Redesigning a nanobody against FliW

The target is FliW, a flagellar assembly factor from Actinomycetes. Its binding site combines an aspartate-rich loop, a largely hydrophobic surface of strands and a helix, and neighbouring loops, including the end of the chain.

Target sequence: MSLAPAHVHPVAPLPGLPEHLEFSLDGLDDDGILFALRSLADPAVRLFVVRPEAFFDGYAPGADADTREALALGEGDDPLLFVVVNPGAKGTPTTANLLAPVMVNPSTGAAAQVVLDGWPLRAPLG

Starting nanobody: DVQLQASGGGSVQAGGSLRLSCVASQNLSSLNVLGWYRQVPGSQRERVALIYEGITLYAGSVEGRFTISRDNAKNSIYLQMNNLKPEDSAVYYCRAEDKNSYWGQGTQVTVSS

In silico complex, binder last:
Amino acid sequence: MSLAPAHVHPVAPLPGLPEHLEFSLDGLDDDGILFALRSLADPAVRLFVVRPEAFFDGYAPGADADTREALALGEGDDPLLFVVVNPGAKGTPTTANLLAPVMVNPSTGAAAQVVLDGWPLRAPLG
Amino acid sequence: DVQLQASGGGSVQAGGSLRLSCVASQNLSSLNVLGWYRQVPGSQRERVALIYEGITLYAGSVEGRFTISRDNAKNSIYLQMNNLKPEDSAVYYCRAEDKNSYWGQGTQVTVSS
């Protein structure tokens, strides 16, 4: 598992967060599973993300050519995958957005949220 | 230092339920990540469940059967274990993390077929 960069900068604004261009990517647990993506401009703006391979067998989407170019990924380099997780309302499970992973160039911190096809927007974590 | 005291283990038949409890010596609201781990002799300790600010994460082997929760008023962390299987037999440890990691002493769960 490649080391996650300490800072992340989306190459285009993340949906719903147009004025947030730089984030810290903070590990929250010692096992490197749960992270907070916190805006440097306003730390109260934060998303929680996980490495999806720890939870979802067979979920290994690759970056297409446009995404590889946008992230400046070298030939043979793979992006890190993160998926946004949300706590449910009371009594509902935590879910992960498998439809739109955040792909990160581990060398530079360049990031993009990429909309896929055929994956659920709210996959139960388990 | 935070001290954690785990309890609630025991012997149960397959399909049964147990509720593990873990009491912290200090206010849980000052701790970041809370969790339950388990260990079978000869194996490494494996993560079973974590909870952080309403986010819950579970190992795939226990998904849908186990529920982690916290009660800050009682300084307690819980693991509700339903539909237990013989492969769930292990010593279960609670864990609390801030800048440091704190472990409970463990409680044995034994599931017979």

All structures and binding outcomes here are computed, not measured. Numbering runs sequentially along each chain rather than following an antibody scheme, and residues belong to the binder unless marked as the target's.

1. Is the Gly54Thr, Leu57Thr mutant expected to bind more strongly than the starting design? Prediction: No, far more weakly. In CDR2, Leu57 nestles against target Leu34, Val50, Phe55 and Leu125, while Gly54 grazes target Pro87 and Thr94. Small, polar threonine may suit the leucine's greasy patch poorly, but the mutant cannot be placed reliably, and either replacement could be responsible.

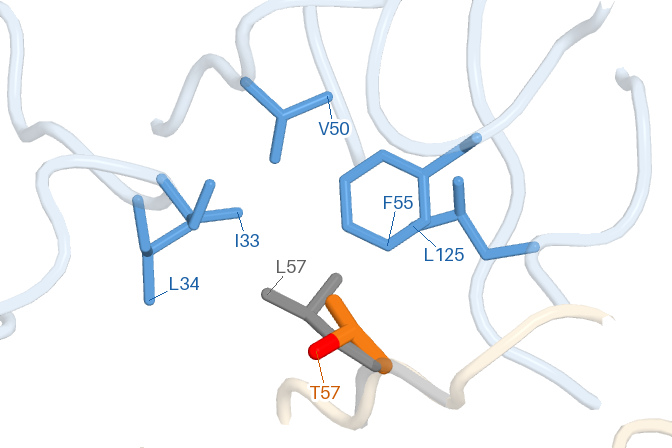
Leu57Thr laid onto the earlier pose, with the old side chain gray, the new one orange, and target Ile33, Leu34, Val50, Phe55 and Leu125 blue. Throughout, dashed lines are the polar contacts of just the one model drawn; some don't hold up in repeat predictions, and the text doesn't count them.

2. Relative to the running best, still the starting design, is the Tyr52Val, Arg95Tyr mutant tighter or looser? Prediction: Much looser. Tyr52 lies against target Leu28, Leu34 and Phe48, and Arg95 in CDR3 forms a salt bridge with target Asp30. No dependable pose emerges, plausibly because ring packing and charge pairing go together.

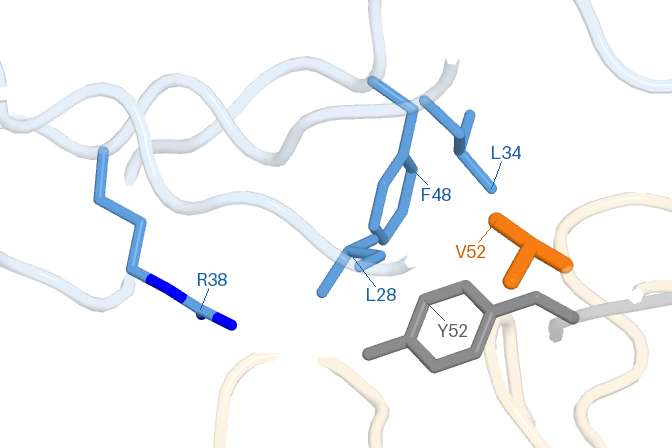
Tyr52Val beside target Leu28, Leu34, Arg38 and Phe48.

3. Do Val33Trp and Leu57Trp damage binding? Prediction: They do, severely. Val33 in CDR1 touches target Leu28 and Asp29, and Leu57 already occupies its hydrophobic patch. Tryptophan may be too bulky at either site, though the new contacts are too uncertain to tell.

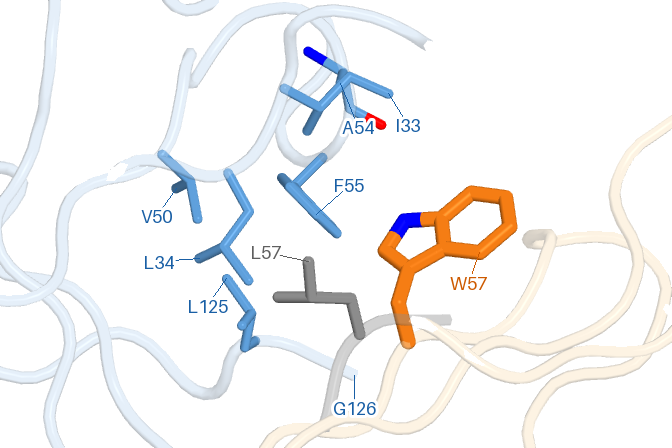
Leu57Trp with target Leu34, Val50, Phe55 and Leu125.

4. Do Val33Ala and Lys99Gly make the binder stickier? Prediction: Yes, stickier. Ala33 keeps touching target Asp29 and adds a backbone-to-backbone hydrogen bond with target Leu28, perhaps because a smaller side chain lets the chains approach. Asn32 also meets target Leu28, and Ser101 bonds to target Asp30. Position 99 has no lasting contact before or after, though it could act indirectly. Both replacements carry forward.

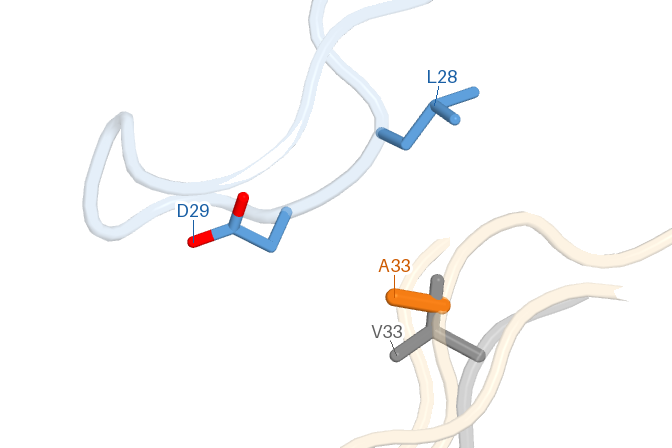
Val33Ala beside target Leu28 and Asp29.

5. Is Tyr58Glu with Asn100Arg an upgrade? Prediction: Yes, an upgrade. Position 58 only skims the target's chain end in either form, and position 100 has no steady partner. Leu50 gains contact with target Ile33 while Glu63 leaves target Gly126, which does not clearly explain the gain. Both replacements are kept.

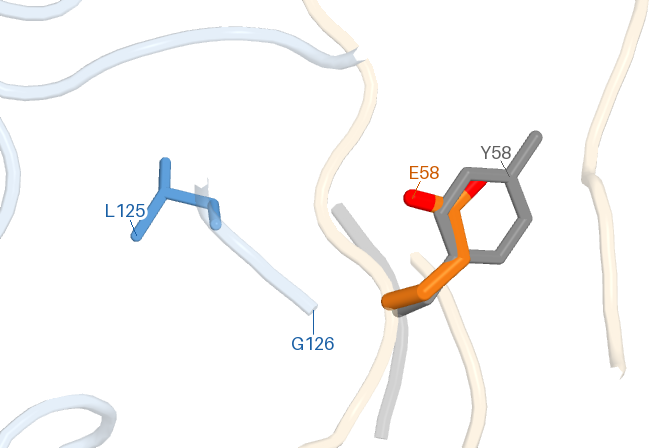
Tyr58Glu near target Leu125 and Gly126.

6. Is the Gly54Val, Ser101Asp mutant expected to bind more strongly? Prediction: No, far more weakly. Gly54 sits lightly against target Pro87 and Thr94, and Ser101 is near target Asp30. Valine might strain CDR2, or aspartate might repel the acidic loop, but there is no trustworthy pose to settle it.

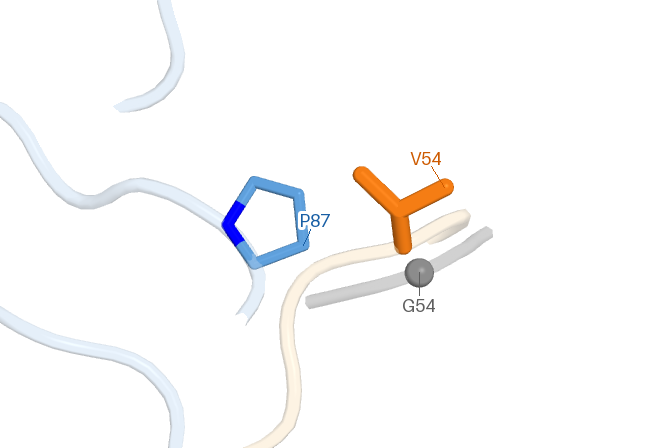
Gly54Val laid onto the earlier pose beside target Pro87.

7. Is the Gly54Asp, Ile55Leu, Thr56Ala mutant tighter or looser than the running best? Prediction: Tighter. Asp54 rests on target Pro87, which glycine only grazes. Leu55 keeps isoleucine's contacts with target Leu34, Phe48, Val85, Asn86 and Pro87 and adds target Thr94. Ala56 gives up a side-chain hydrogen bond to that threonine but retains the backbone one, and framework Arg47 reaches target Ala54 and Phe55. Fuller packing may explain the shared gain, and all three carry forward.

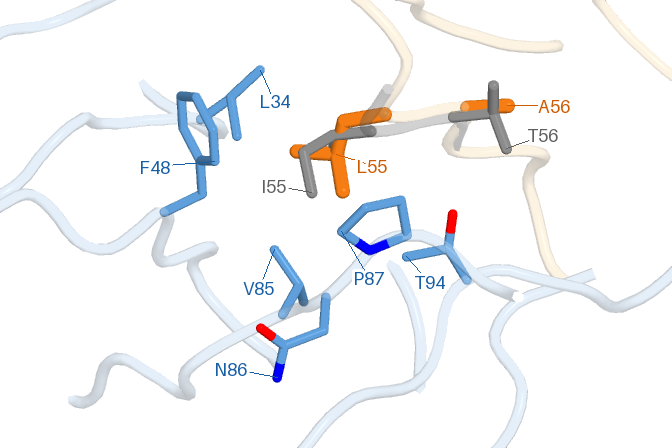
Ile55Leu and Thr56Ala with target Leu34, Phe48, Val85, Asn86, Pro87 and Thr94.

8. Do Ala56Gly and Glu97Asp damage binding? Prediction: They do; binding suffers greatly. Ala56 bonds through its backbone to target Thr94, while Glu97 lies against target Asp29 and Asp30 and bonds to the latter's backbone. The mutant has no reliable placement, so both a floppier CDR2 and a shorter reach at 97 are possible causes.

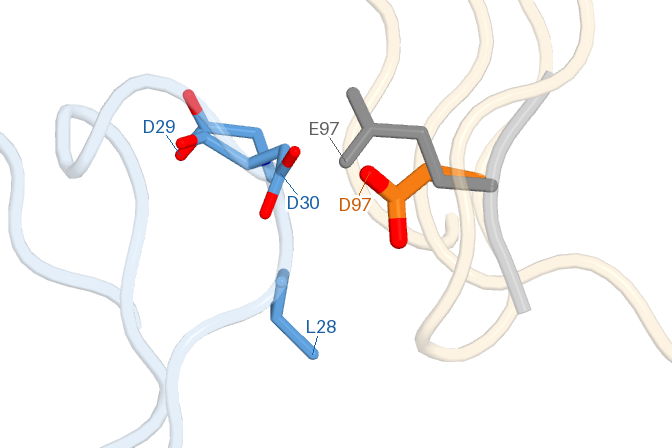
Glu97Asp laid onto the earlier pose near target Leu28, Asp29 and Asp30.

9. Do Ala56Gly and Asp98Thr make the binder stickier? Prediction: No, much less sticky. Gly56 loses the backbone bond to target Thr94, and Arg47 lets go of target Ala54 and Phe55. Position 98 makes no persistent contact either way. Glycine's flexibility, common to this mutant and the previous one, is the likelier culprit.

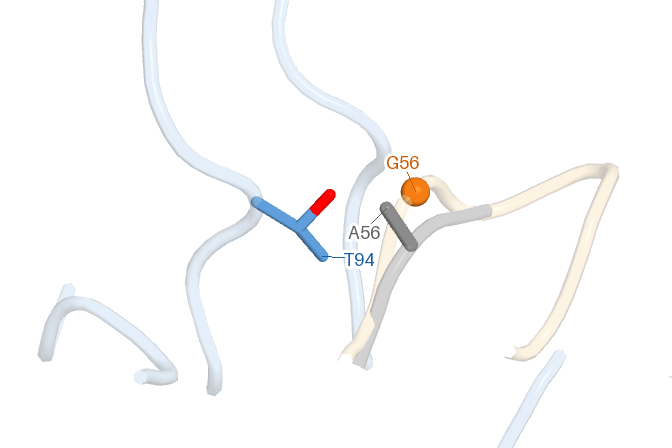
Ala56Gly beside target Thr94.

10. Is Glu53Met with Ser101Asn an upgrade? Prediction: No, a large downgrade. Glu53 forms a salt bridge with target Arg46, which uncharged methionine merely brushes. Asn101 preserves the hydrogen bond to target Asp30, so the lost charge pair seems more important, although Asn32 and Ala33 also lose their hold on target Leu28.

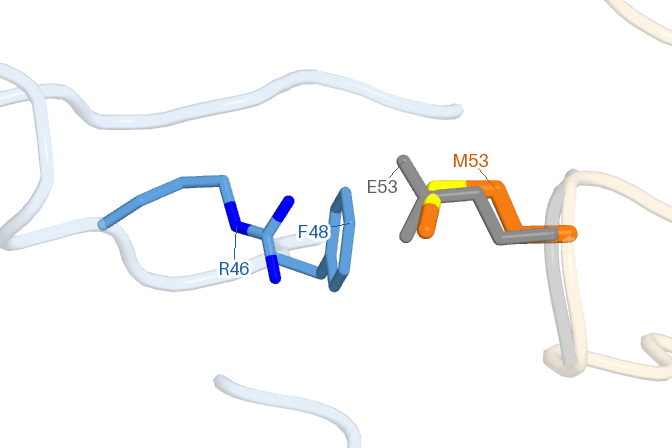
Glu53Met near target Arg46 and Phe48.

11. Is the Ala33Pro, Ala56His mutant expected to bind more strongly? Prediction: No, more weakly. His56 maintains the backbone bond to target Thr94. Pro33 still touches target Asp29 but loses the backbone bond with target Leu28, perhaps because proline is rigid and lacks an amide hydrogen.

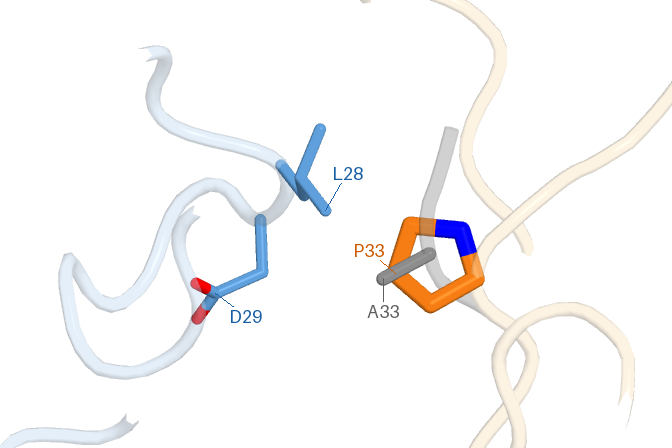
Ala33Pro beside target Leu28 and Asp29.

12. Is the Tyr52Trp, Asp54Glu mutant tighter or looser than the running best? Prediction: Much looser. Trp52 adds target Leu34 to tyrosine's contacts, but Glu54 slips away from target Pro87, and the bridge from Glu53 to target Arg46 breaks. The larger side chains may push CDR2 out of place.

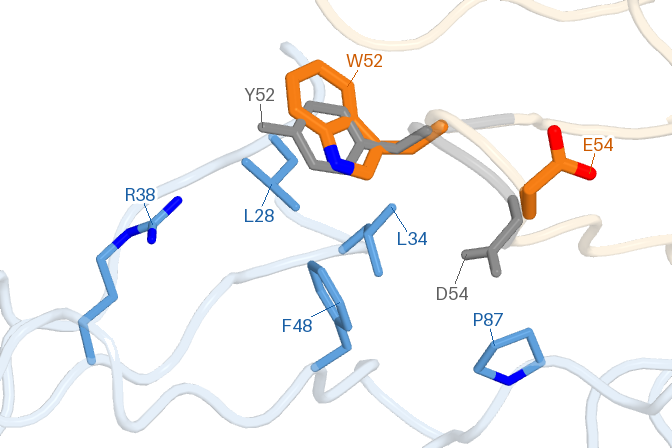
Tyr52Trp and Asp54Glu with target Leu28, Leu34, Phe48 and Pro87.

13. Do Leu50Gly and Arg95Phe damage binding? Prediction: They do, heavily. In the running best, Leu50 leans on target Asp29, and Arg95 pairs with target Asp30 and Asp31. Neither new residue holds a contact, and the binder shifts, probably because the acidic loop loses both packing and a countercharge.

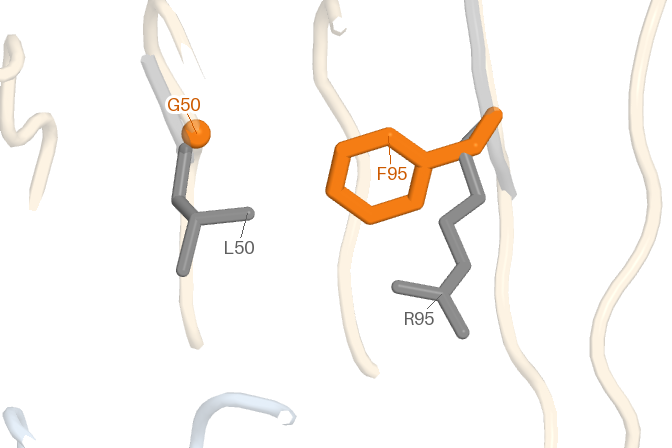
Arg95Phe and Leu50Gly, with the old binder laid onto the new pose.

14. Do Tyr52Val, Glu58Gly and Ser101Arg make the binder stickier? Prediction: No, far less sticky. Arg101 gains salt bridges to target Asp30 and Asp31, and Gly58 a backbone bond with target Leu125. However, Val52 touches target Leu34 in place of Phe48, and Asn32 and Ala33 release target Leu28. Both mutants with Val52 fare badly, suggesting that the tyrosine matters.

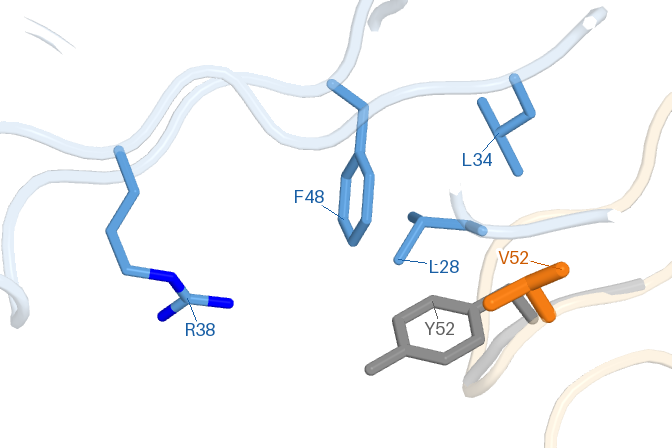
Tyr52Val with target Leu28, Leu34, Arg38 and Phe48.

15. Is Leu57Val with Glu58Asp an upgrade? Prediction: No, a steep downgrade. Val57 still reaches target Phe55 and Leu125 but falls short of target Leu34 and Val50, while position 58 stays peripheral. Taken with the threonine and tryptophan mutants, this suggests a patch sized for leucine.

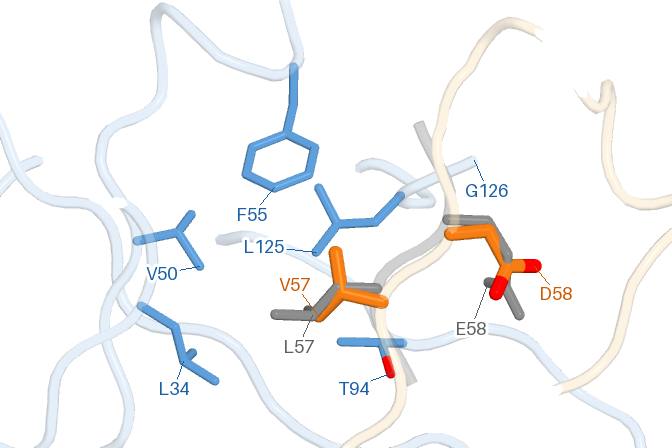
Leu57Val and Glu58Asp with target Leu34, Val50, Phe55, Leu125 and Gly126.

16. Is the Ala33Val, Asp54Gly mutant expected to bind more strongly? Prediction: No, far more weakly. Restoring these starting residues removes the backbone bond with target Leu28 and most of the contact with target Pro87. That supports the earlier readings of both positions without separating their effects.

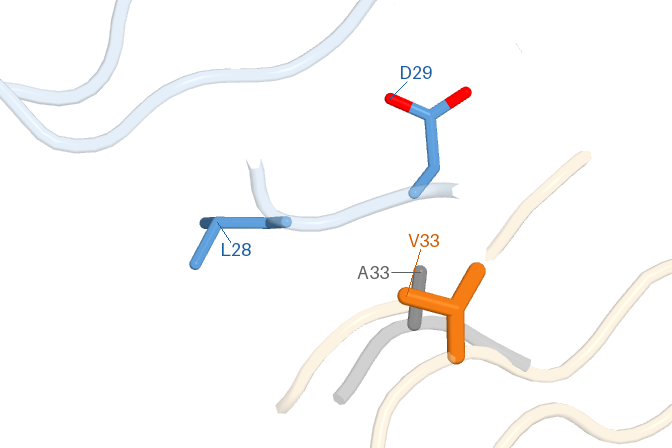
Ala33Val beside target Leu28 and Asp29.

17. Is the Glu97Asp, Asp98Thr mutant tighter or looser than the running best? Prediction: Tighter. Asp97 keeps glutamate's contacts despite the nearby like charges, and the backbones of Thr98, Gly99 and Arg100 now hydrogen-bond to target Asp30. A shorter side chain and less negative charge may let CDR3 settle closer. Both replacements are kept. Each fares badly when paired with Ala56Gly, which further implicates that glycine.

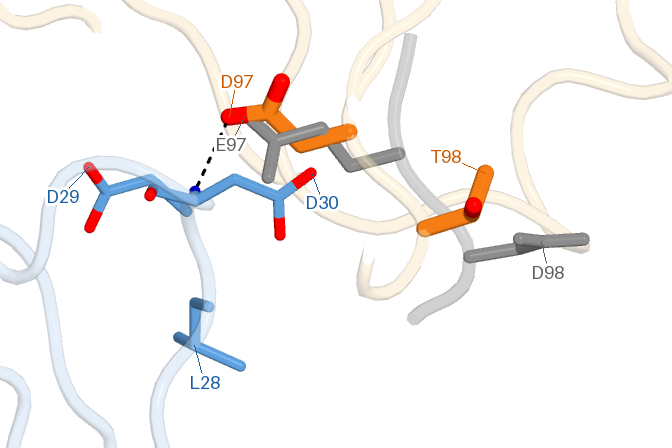
Glu97Asp and Asp98Thr with target Leu28, Asp29 and Asp30.

Mutant 17 is the overall best, predicted to bind far better than the start, with a confidently modelled interface. It carries Val33Ala, Gly54Asp, Ile55Leu, Thr56Ala, Tyr58Glu, Glu97Asp, Asp98Thr, Lys99Gly and Asn100Arg.

Final sequence: DVQLQASGGGSVQAGGSLRLSCVASQNLSSLNALGWYRQVPGSQRERVALIYEDLALEAGSVEGRFTISRDNAKNSIYLQMNNLKPEDSAVYYCRADTGRSYWGQGTQVTVSS

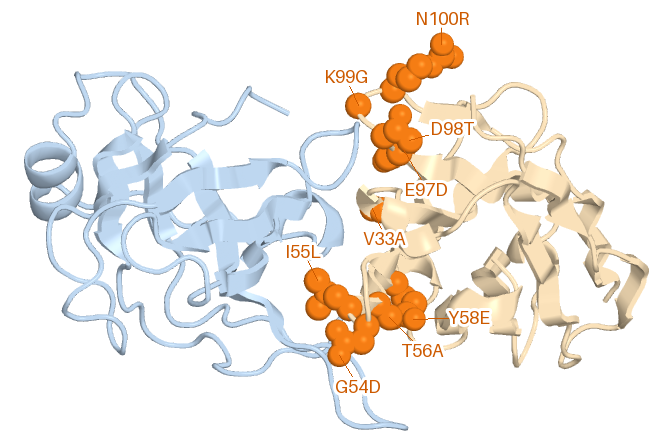
The final complex, with the target pale blue, the binder pale orange and the changed side chains as orange spheres.

What does FliW want from a binder? On its hydrophobic surface, the predictions favor a closely fitted CDR2: tyrosine at 52 and leucines at 55 and 57, supported by Glu53 opposite target Arg46 and Asp54 on target Pro87. Along the acidic loop, they favor a small alanine at 33 whose backbone bonds to target Leu28, leucine at 50, a positive arginine at 95, and a CDR3 backbone that gathers around target Asp30.

They disfavor resizing 52 or 57, removing the charge at 53 or 95, bulk or proline at 33, and glycine at 56. Because the replacements always come in combination, each single-position preference remains an inference.